Engineer: The target is an LpdD-like chaperone-like domain-containing protein from Eubacteriales, possibly one domain of it: MEVRGTAVVTGNGIVVHLFGGELPHVGSIVVSQPRPSLQAGGGTSCTSSTLNLVGHKDDELARPVAEMLSRKLNQVVVVVAGVHVDAATAQEIRQLSQHGMGVAKRLLEQITDSG

The starting binder is a nanobody: QVQLQESGGGLVQAGGSLRLSCAASGSIDYILFMGWYRQAPGKEREFVAGITNNGITNYADSVKGRFTISRDNAKNTVYLQMNSLKPEDTAVYYCAVSGLDVYRGGVIEFEITTYWGQGTQVTVSS

Predicted structure:
């Protein structure tokens, strides 16, 4: 499976598009909004909203990206994902979502690199 | 180009152990995942075990408790310790590495590519 994408940093948020090897499409949209953490010690948490189109499971890839970036950057993050997975097993879907964690970490590093 | 060098396969009696290793080298910005798949004759390739860049591991149910995956991030090397081997573990084992490349310009562009080793044979005799 091959996933590509773009991240656009705006003045009021970040838009990420994730897509797999086919023509870009929309399978899922995740919007994460930062909020103060309710736990002692503070920090930033987030609230997420997900829109899934029928027949797509792209939110498992998109959600980790949206939530990590929103918490760490304290900004609204929109992730649009469209990755085609024909006969994916539960194990393959779990692995795909774990790629999302790594993608999010690397994007965070690139965005916060003092350019 | 990414190159994968696999080693550690061979012939072993049932109940025995083998340790596979796979070293990734070449031009890759960031490794997201390293793991092992296997393919027995006449069957489809199946997932065996994998480990993410932050240490999260996953195992196929058929090997859980018997196989252990680990990695050395400094060497970009993944290991599969295979204990209590059974004849049904006989297969060609393939190393798989998923890399992330990031291109900075007006926008940040990125690409995830999966690279495959040539495979190493594991044969478990009765």
């Amino acid at each position: 499976m091959e996933v590509r994408g773009t991240a656009v940093v705006t003045g009021n948020g970040i838009v990420v598009h994730l897509f797999g090897g086919e023509l870009p499409h929309v399978g899922s949209i995740v919007v994460s909004q930062p909020r103060p953490s309710l736990q002692a010690g503070g920090g930033t948490s987030c609230t997420s909203s997900t829109l899934n189109l029928v027949g797509h499971k792209d939110d498992e890839l998109a959600r980790p990206v949206a939530e990590m970036l929103s918490r760490k950057l304290n900004q609204v993050v929109v992730v649009v994902a469209g990755v085609h997975v024909d006969a994916a097993t539960a194990q393959e879907i779990r692995q795909l979502s774990q790629h999302g964690m790594g993608v999010a970490k690397r994007l965070l590093e690139q965005i916060t690199d003092s350019g | 180009q990414v190159q994968l060098q696999e080693s550690g396969g061979g012939l072993v009696q049932a109940g025995g152990s083998l340790r596979l290793s796979c070293a990734a080298s070449g031009s890759i910005d960031y490794i997201l995942f390293m793991g092992w798949y296997r393919q027995a004759p006449g069957k489809e390739r199946e997932f065996v075990a994998g480990i993410t860049n932050n240490g999260i591991t996953n195992y196929a149910d058929s090997v859980k408790g018997r196989f252990t995956i680990s990695r050395d991030n400094a060497k970009n090397t993944v290991y599969l310790q295979m204990n209590s081997l059974k004849p049904e573990d006989t297969a060609v084992y393939y190393c798989a590495v998923s890399g992330l490349d990031v291109y900075r310009g007006g926008v940040i562009e990125f690409e995830i590519t999966t690279y495959w080793g040539q495979g190493t044979q594991v044969t478990v005799s009765s």

Where do they meet?

Analyst: Numbering sequentially along each chain, the site spans the target's N-terminal strand, strand residues V16 and L18, and the helical stretch from Q91 to I111. In the binder's CDR3, I108, F110 and I112 form backbone hydrogen bonds with target A7, G5 and V3. CDR1, CDR2 and framework residues Y37 and F47 meet the helix. All structures are computed, and every verdict on binding comes from a predicted score for the interface, not a measurement.

Engineer: The first round changes the binder by Y30→F + N58→D + L100→N. What happens?

Analyst: It scores far below the start, which remains the baseline. Originally Y30 lies against target R106, N58 hydrogen-bonds to target Q98, and L100 rests on target V103 and R106. The variant has no reliable pose. A polar asparagine may suit the valine poorly, but the changes cannot be separated.

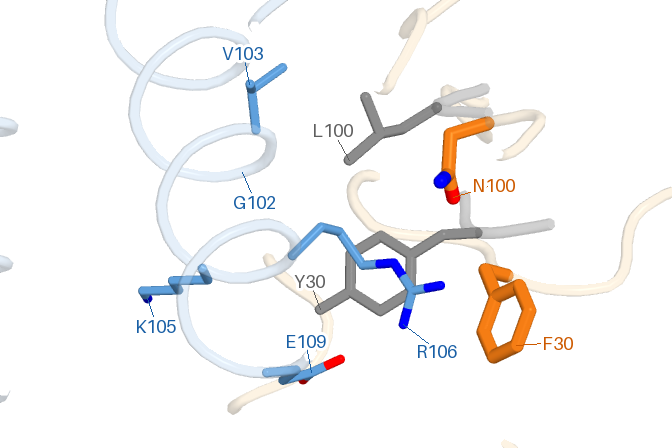
Y30→F + L100→N near target V103 and R106, with old side chains gray, new ones orange and target residues blue. Dashes in these pictures mark polar contacts in a single prediction; some don't hold up in repeat predictions, and the text doesn't count them.

Engineer: What about F33→W + N53→W + R104→K + V107→I?

Analyst: That is predicted to bind more tightly and becomes the baseline. In CDR2, N53 only grazes target G102, whereas tryptophan covers M101, G102 and K105. CDR1 position 33 shifts from target H99 to Q95, and I107 adds target T6 to its V8 contact. K104 gives up a salt bridge with target D113 but hydrogen-bonds to Q110's backbone. Broader packing plausibly outweighs the losses, which include binder N58's hydrogen bond.

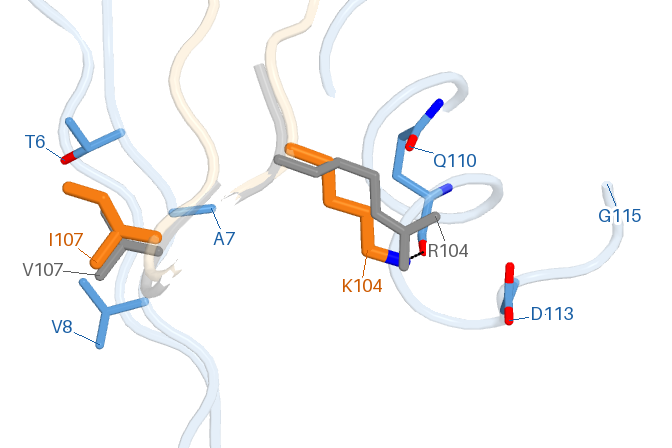
R104→K + V107→I beside target T6, V8, Q110 and D113.

Engineer: And F110→H + I112→M, both in CDR3?

Analyst: Far inferior by the score, with no trustworthy pose. Baseline F110 nestles between the target's first strand and its V16, L18, V103 and L107, while I112 touches target V3 and V103. Histidine may be too polar for that hydrophobic pocket, though methionine could also contribute.

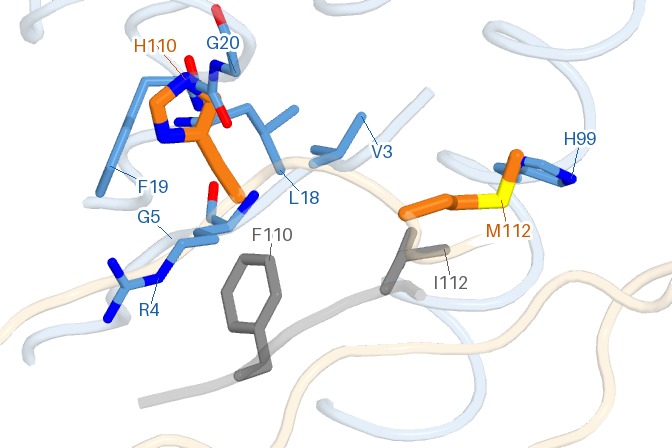
F110→H + I112→M overlaid on the earlier pose, near target V3, G5 and L18.

Engineer: Suppose both new residues are aromatic, with I108→F + F110→Y?

Analyst: The pair is a much poorer predicted binder. Both positions hold backbone bonds to the target strand in the baseline, and the variant cannot be placed with confidence. Extra bulk at 108 or a buried hydroxyl at 110 might disturb that pairing.

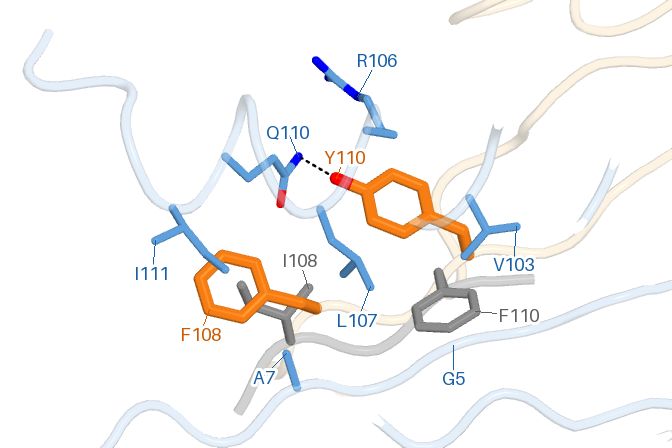
I108→F + F110→Y near target G5, A7 and L107.

Engineer: How does W53→T + Y59→W fare in CDR2?

Analyst: It falls far below the baseline's score, and its pose is uncertain. Threonine probably cannot span target M101, G102 and K105 as W53 does. Y59 only brushes target Q91, but a tryptophan there may carry its own cost.

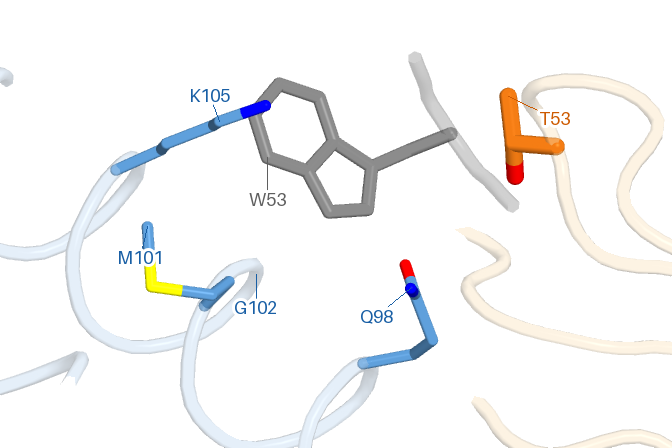
W53→T beside target M101, G102 and K105.

Engineer: Next is Y30→L + S98→R + F110→I.

Analyst: This is predicted to bind much more weakly, without a dependable pose. In the baseline, Y30 hydrogen-bonds to target K105, and S98 to target H99. Leucine has no hydroxyl to offer, arginine is far larger than serine, and isoleucine replaces the pocket's flat ring with a branched chain. Any of these could matter.

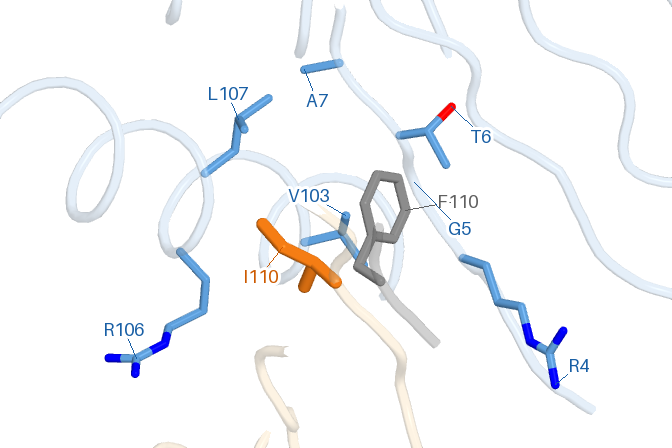
F110→I near target G5, V103 and L107.

Engineer: What does T52→N + N58→D + L100→I do?

Analyst: It scores above the baseline and takes its place. N58 hardly reaches target Q91 and R94, but D58 forms a salt bridge with R94, a plausible source of the gain. N52 keeps contact with target Q98, and I100 with target V103 and R106. The same aspartate appears in round one, so it does not spoil a design by itself.

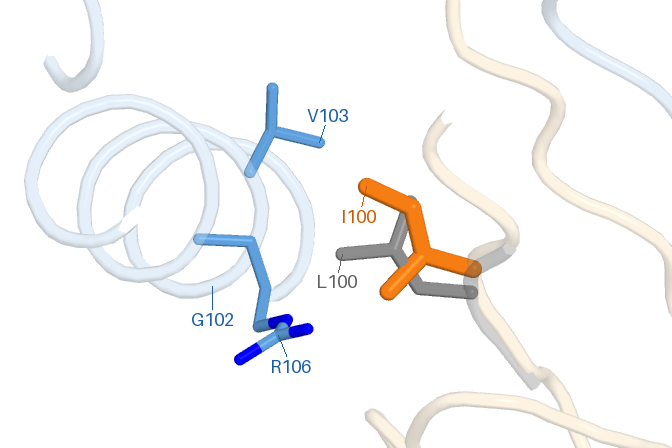
L100→I beside target G102, V103 and R106.

Engineer: Then I56→V + F110→Y?

Analyst: A far poorer predicted binder, with no credible pose. CDR2's I56 only skims target Q98, so suspicion falls on the tyrosine, whose hydroxyl may lack room or a partner in the pocket.

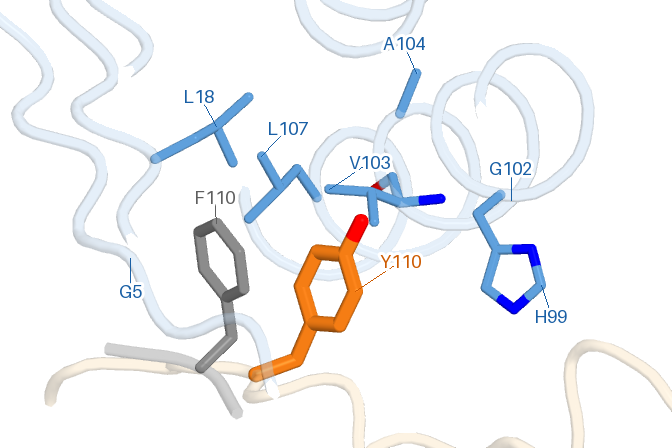
F110→Y overlaid on the earlier pose, near target L18, V103 and L107.

Engineer: What about I100→G alone?

Analyst: It scores far below the baseline. Glycine loses target V103 and scarcely touches R106. New contacts elsewhere, including binder Y37's hydrogen bond to target Q95, do not compensate. This single change shows that position 100 matters, probably because its side chain covers the helix, and perhaps because glycine loosens CDR3.

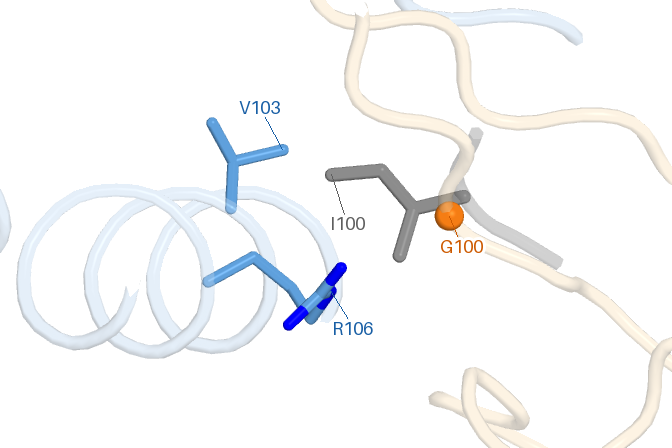
I100→G beside target V103 and R106.

Engineer: And F110→L + T114→Y?

Analyst: That is predicted to bind far more weakly. Leucine keeps the backbone bond to target G5 and still touches V103 and L107, but loses R4, T6, V16 and L18. Y114 trades a hydrogen bond to target M1's backbone for one to H99, and leans on both residues. An underfilled pocket seems the likelier cause.

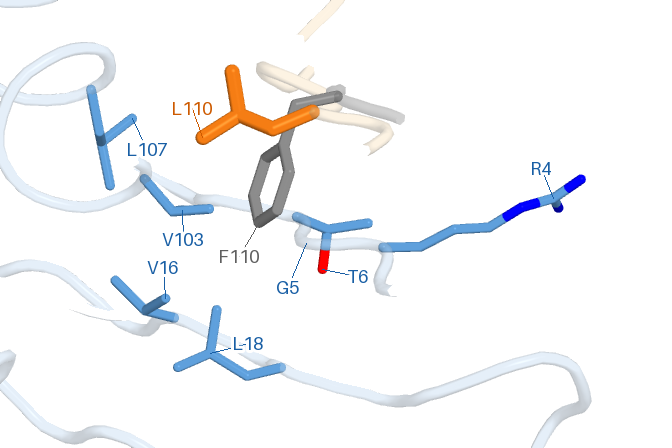
F110→L among target G5, V16, L18, V103 and L107.

Engineer: How about S98→T in CDR3?

Analyst: Superior by the score, so it carries forward. Threonine stays against target H99 but drops serine's hydrogen bond. Binder F110 also loses target R4 and V16, so the contacts do not explain the gain. The branched side chain might steady the loop's base.

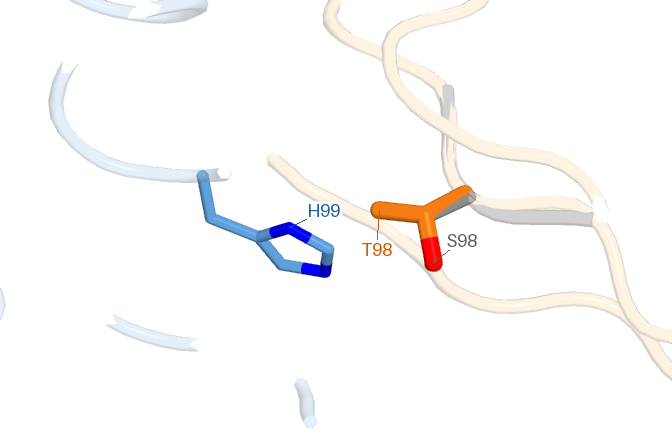
S98→T beside target H99.

Engineer: Now D29→G + E109→Y + I112→R?

Analyst: The score drops far below the baseline's, and no convincing pose emerges. D29 has no lasting target contact and E109 only glancing ones. I112 sits against target V3 and V103, where a charged arginine would probably be unwelcome, though it is not isolated here.

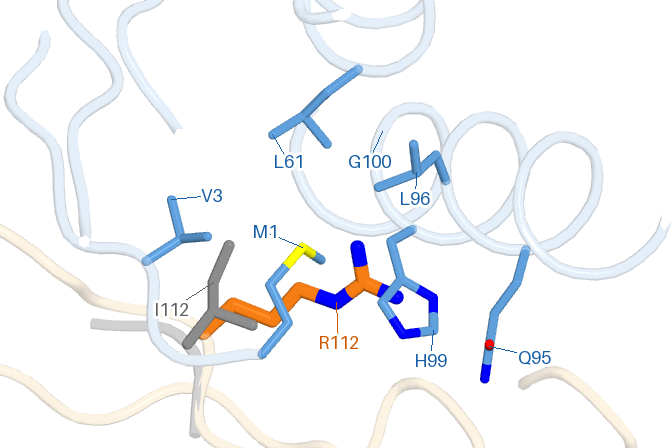
I112→R overlaid on the earlier pose, near target M1, V3 and H99.

Engineer: What comes of W33→R + T98→S + I100→Y?

Analyst: A much poorer predicted binder, whose placement is unresolved. Baseline W33 now lies on target Q95 and H99, and I100 on target V103 and R106. Arginine may replace the broad ring badly, tyrosine may crowd the helix, and serine undoes the previous gain.

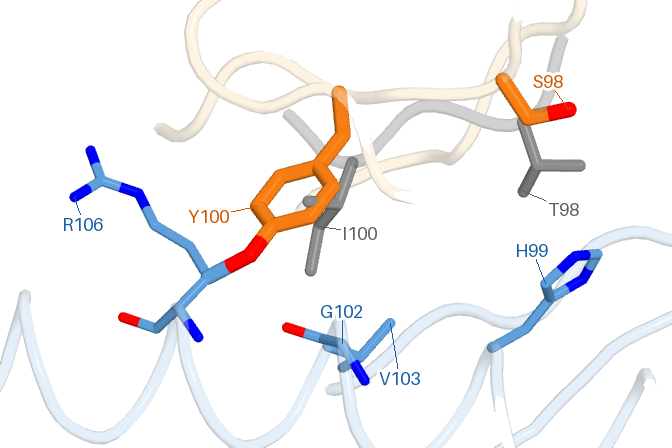
T98→S + I100→Y near target H99, V103 and R106.

Engineer: And N54→H in CDR2?

Analyst: It scores about level with the baseline, which stays. Asparagine merely brushes target Q98 and histidine makes no consistent contact, suggesting a peripheral position.

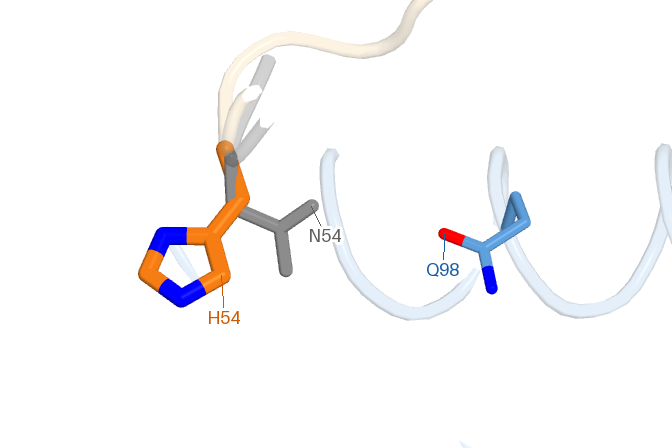
N54→H near target Q98.

Engineer: What of D101→N + T113→K?

Analyst: This is a better predicted binder and the new baseline. Position 101 has no stable target contact either way. K113 loses threonine's hydrogen bond to target E2 but still lies against it. Binder I112 gains contact with target M1, and T114 a backbone-to-backbone bond with it. Longer strand pairing may help, as may a more positive CDR3, since binder E111 sits near the acidic E2.

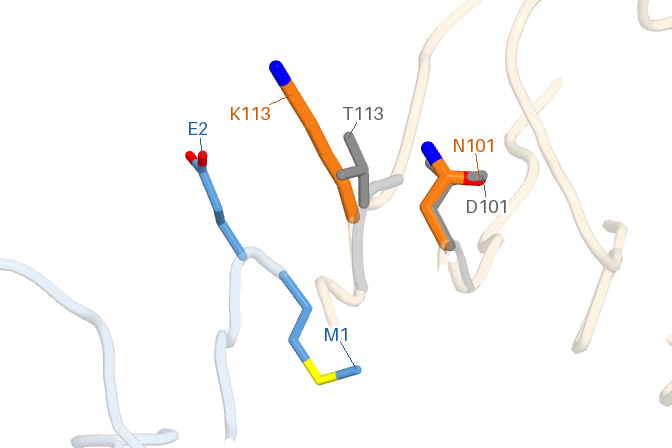
D101→N + T113→K, with target M1 and E2.

Engineer: Next, Y30→Q + W53→I + I107→W?

Analyst: It is inferior by the score. Q30 keeps target R106 but loses the hydrogen bond to K105. I53 holds none of tryptophan's helix contacts, and W107, despite its size, keeps target V8 while losing T6. The cost may be shared.

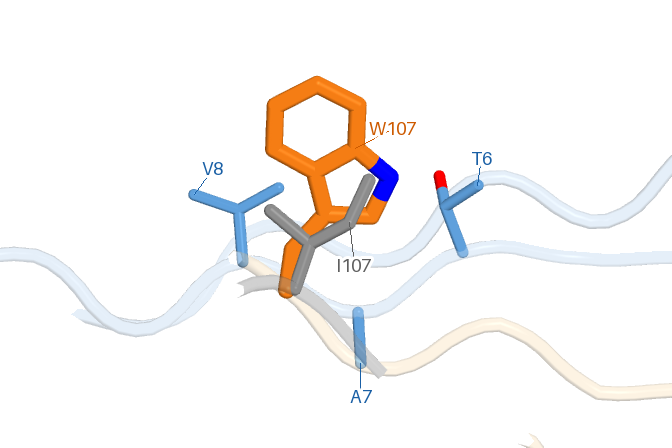
I107→W beside target T6, A7 and V8.

Engineer: How does N52→D + K113→R compare?

Analyst: Predicted binding is essentially unchanged, so the baseline stands. R113 gains a salt bridge with target E2, while D52 touches target Q98 without the hydrogen bond N52 now makes. Binder F110 also loses target V103. Gains and losses may cancel.

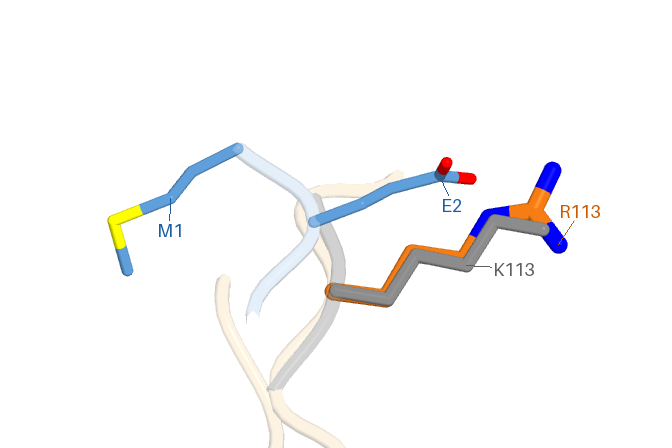
K113→R beside target M1 and E2.

Engineer: And K104→R + I107→L + F110→M?

Analyst: That scores far below the baseline. R104 adds contacts with target Q110, but L107 loses target T6. M110 retains target G5 and L107 while losing T6, L18 and V103. Flexible methionine probably fills the pocket less well than a ring.

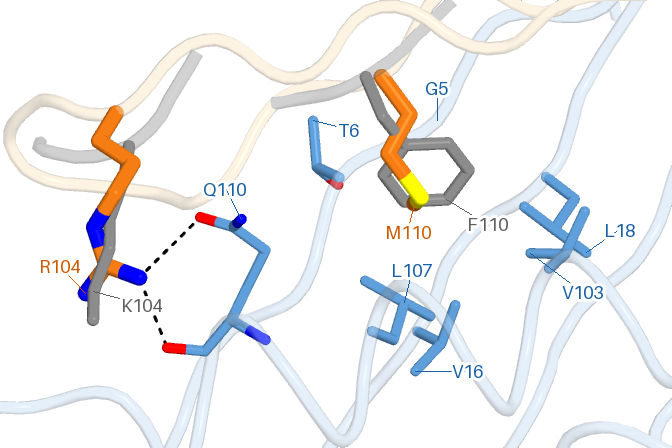
K104→R + F110→M near target G5, L18, V103 and Q110.

Engineer: Which design is best overall?

Analyst: The one from round fifteen, which has a confidently modelled interface and is predicted to bind far more tightly than the start: QVQLQESGGGLVQAGGSLRLSCAASGSIDYILWMGWYRQAPGKEREFVAGINWNGITDYADSVKGRFTISRDNAKNTVYLQMNSLKPEDTAVYYCAVTGINVYKGGIIEFEIKTYWGQGTQVTVSS

It carries F33→W + T52→N + N53→W + N58→D + S98→T + L100→I + D101→N + R104→K + V107→I + T113→K.

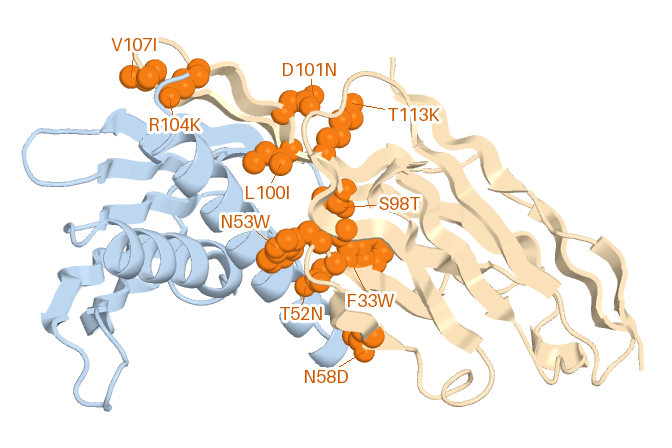
The final complex, with the target pale blue, the binder pale orange and side chains that differ from the start as orange spheres.

Engineer: So what does this target want from a binder?

Analyst: The predictions favor a CDR3 that pairs with the target's first strand through binder positions 108, 110, 112 and 114. They favor phenylalanine at 110, against target L18, V103 and L107. Every replacement there scores far lower, though always alongside other changes. Isoleucines at binder 100, 107 and 112 cover the neighbouring target valines, and threonine beats serine at 98.

Along the helix, the favored binder has tryptophans at 33 and 53, tyrosine at 30 and aspartate at 58 facing target R94. Near target E2, a basic residue at 113 fits. Most of these preferences come from grouped changes and are less certain.

The predictions argue against glycine at binder 100 and, more tentatively, against shrinking 53 or putting polar or charged groups at 100, 110 or 112. An added salt bridge or hydrogen bond does not guarantee a better score, especially when hydrophobic packing is lost.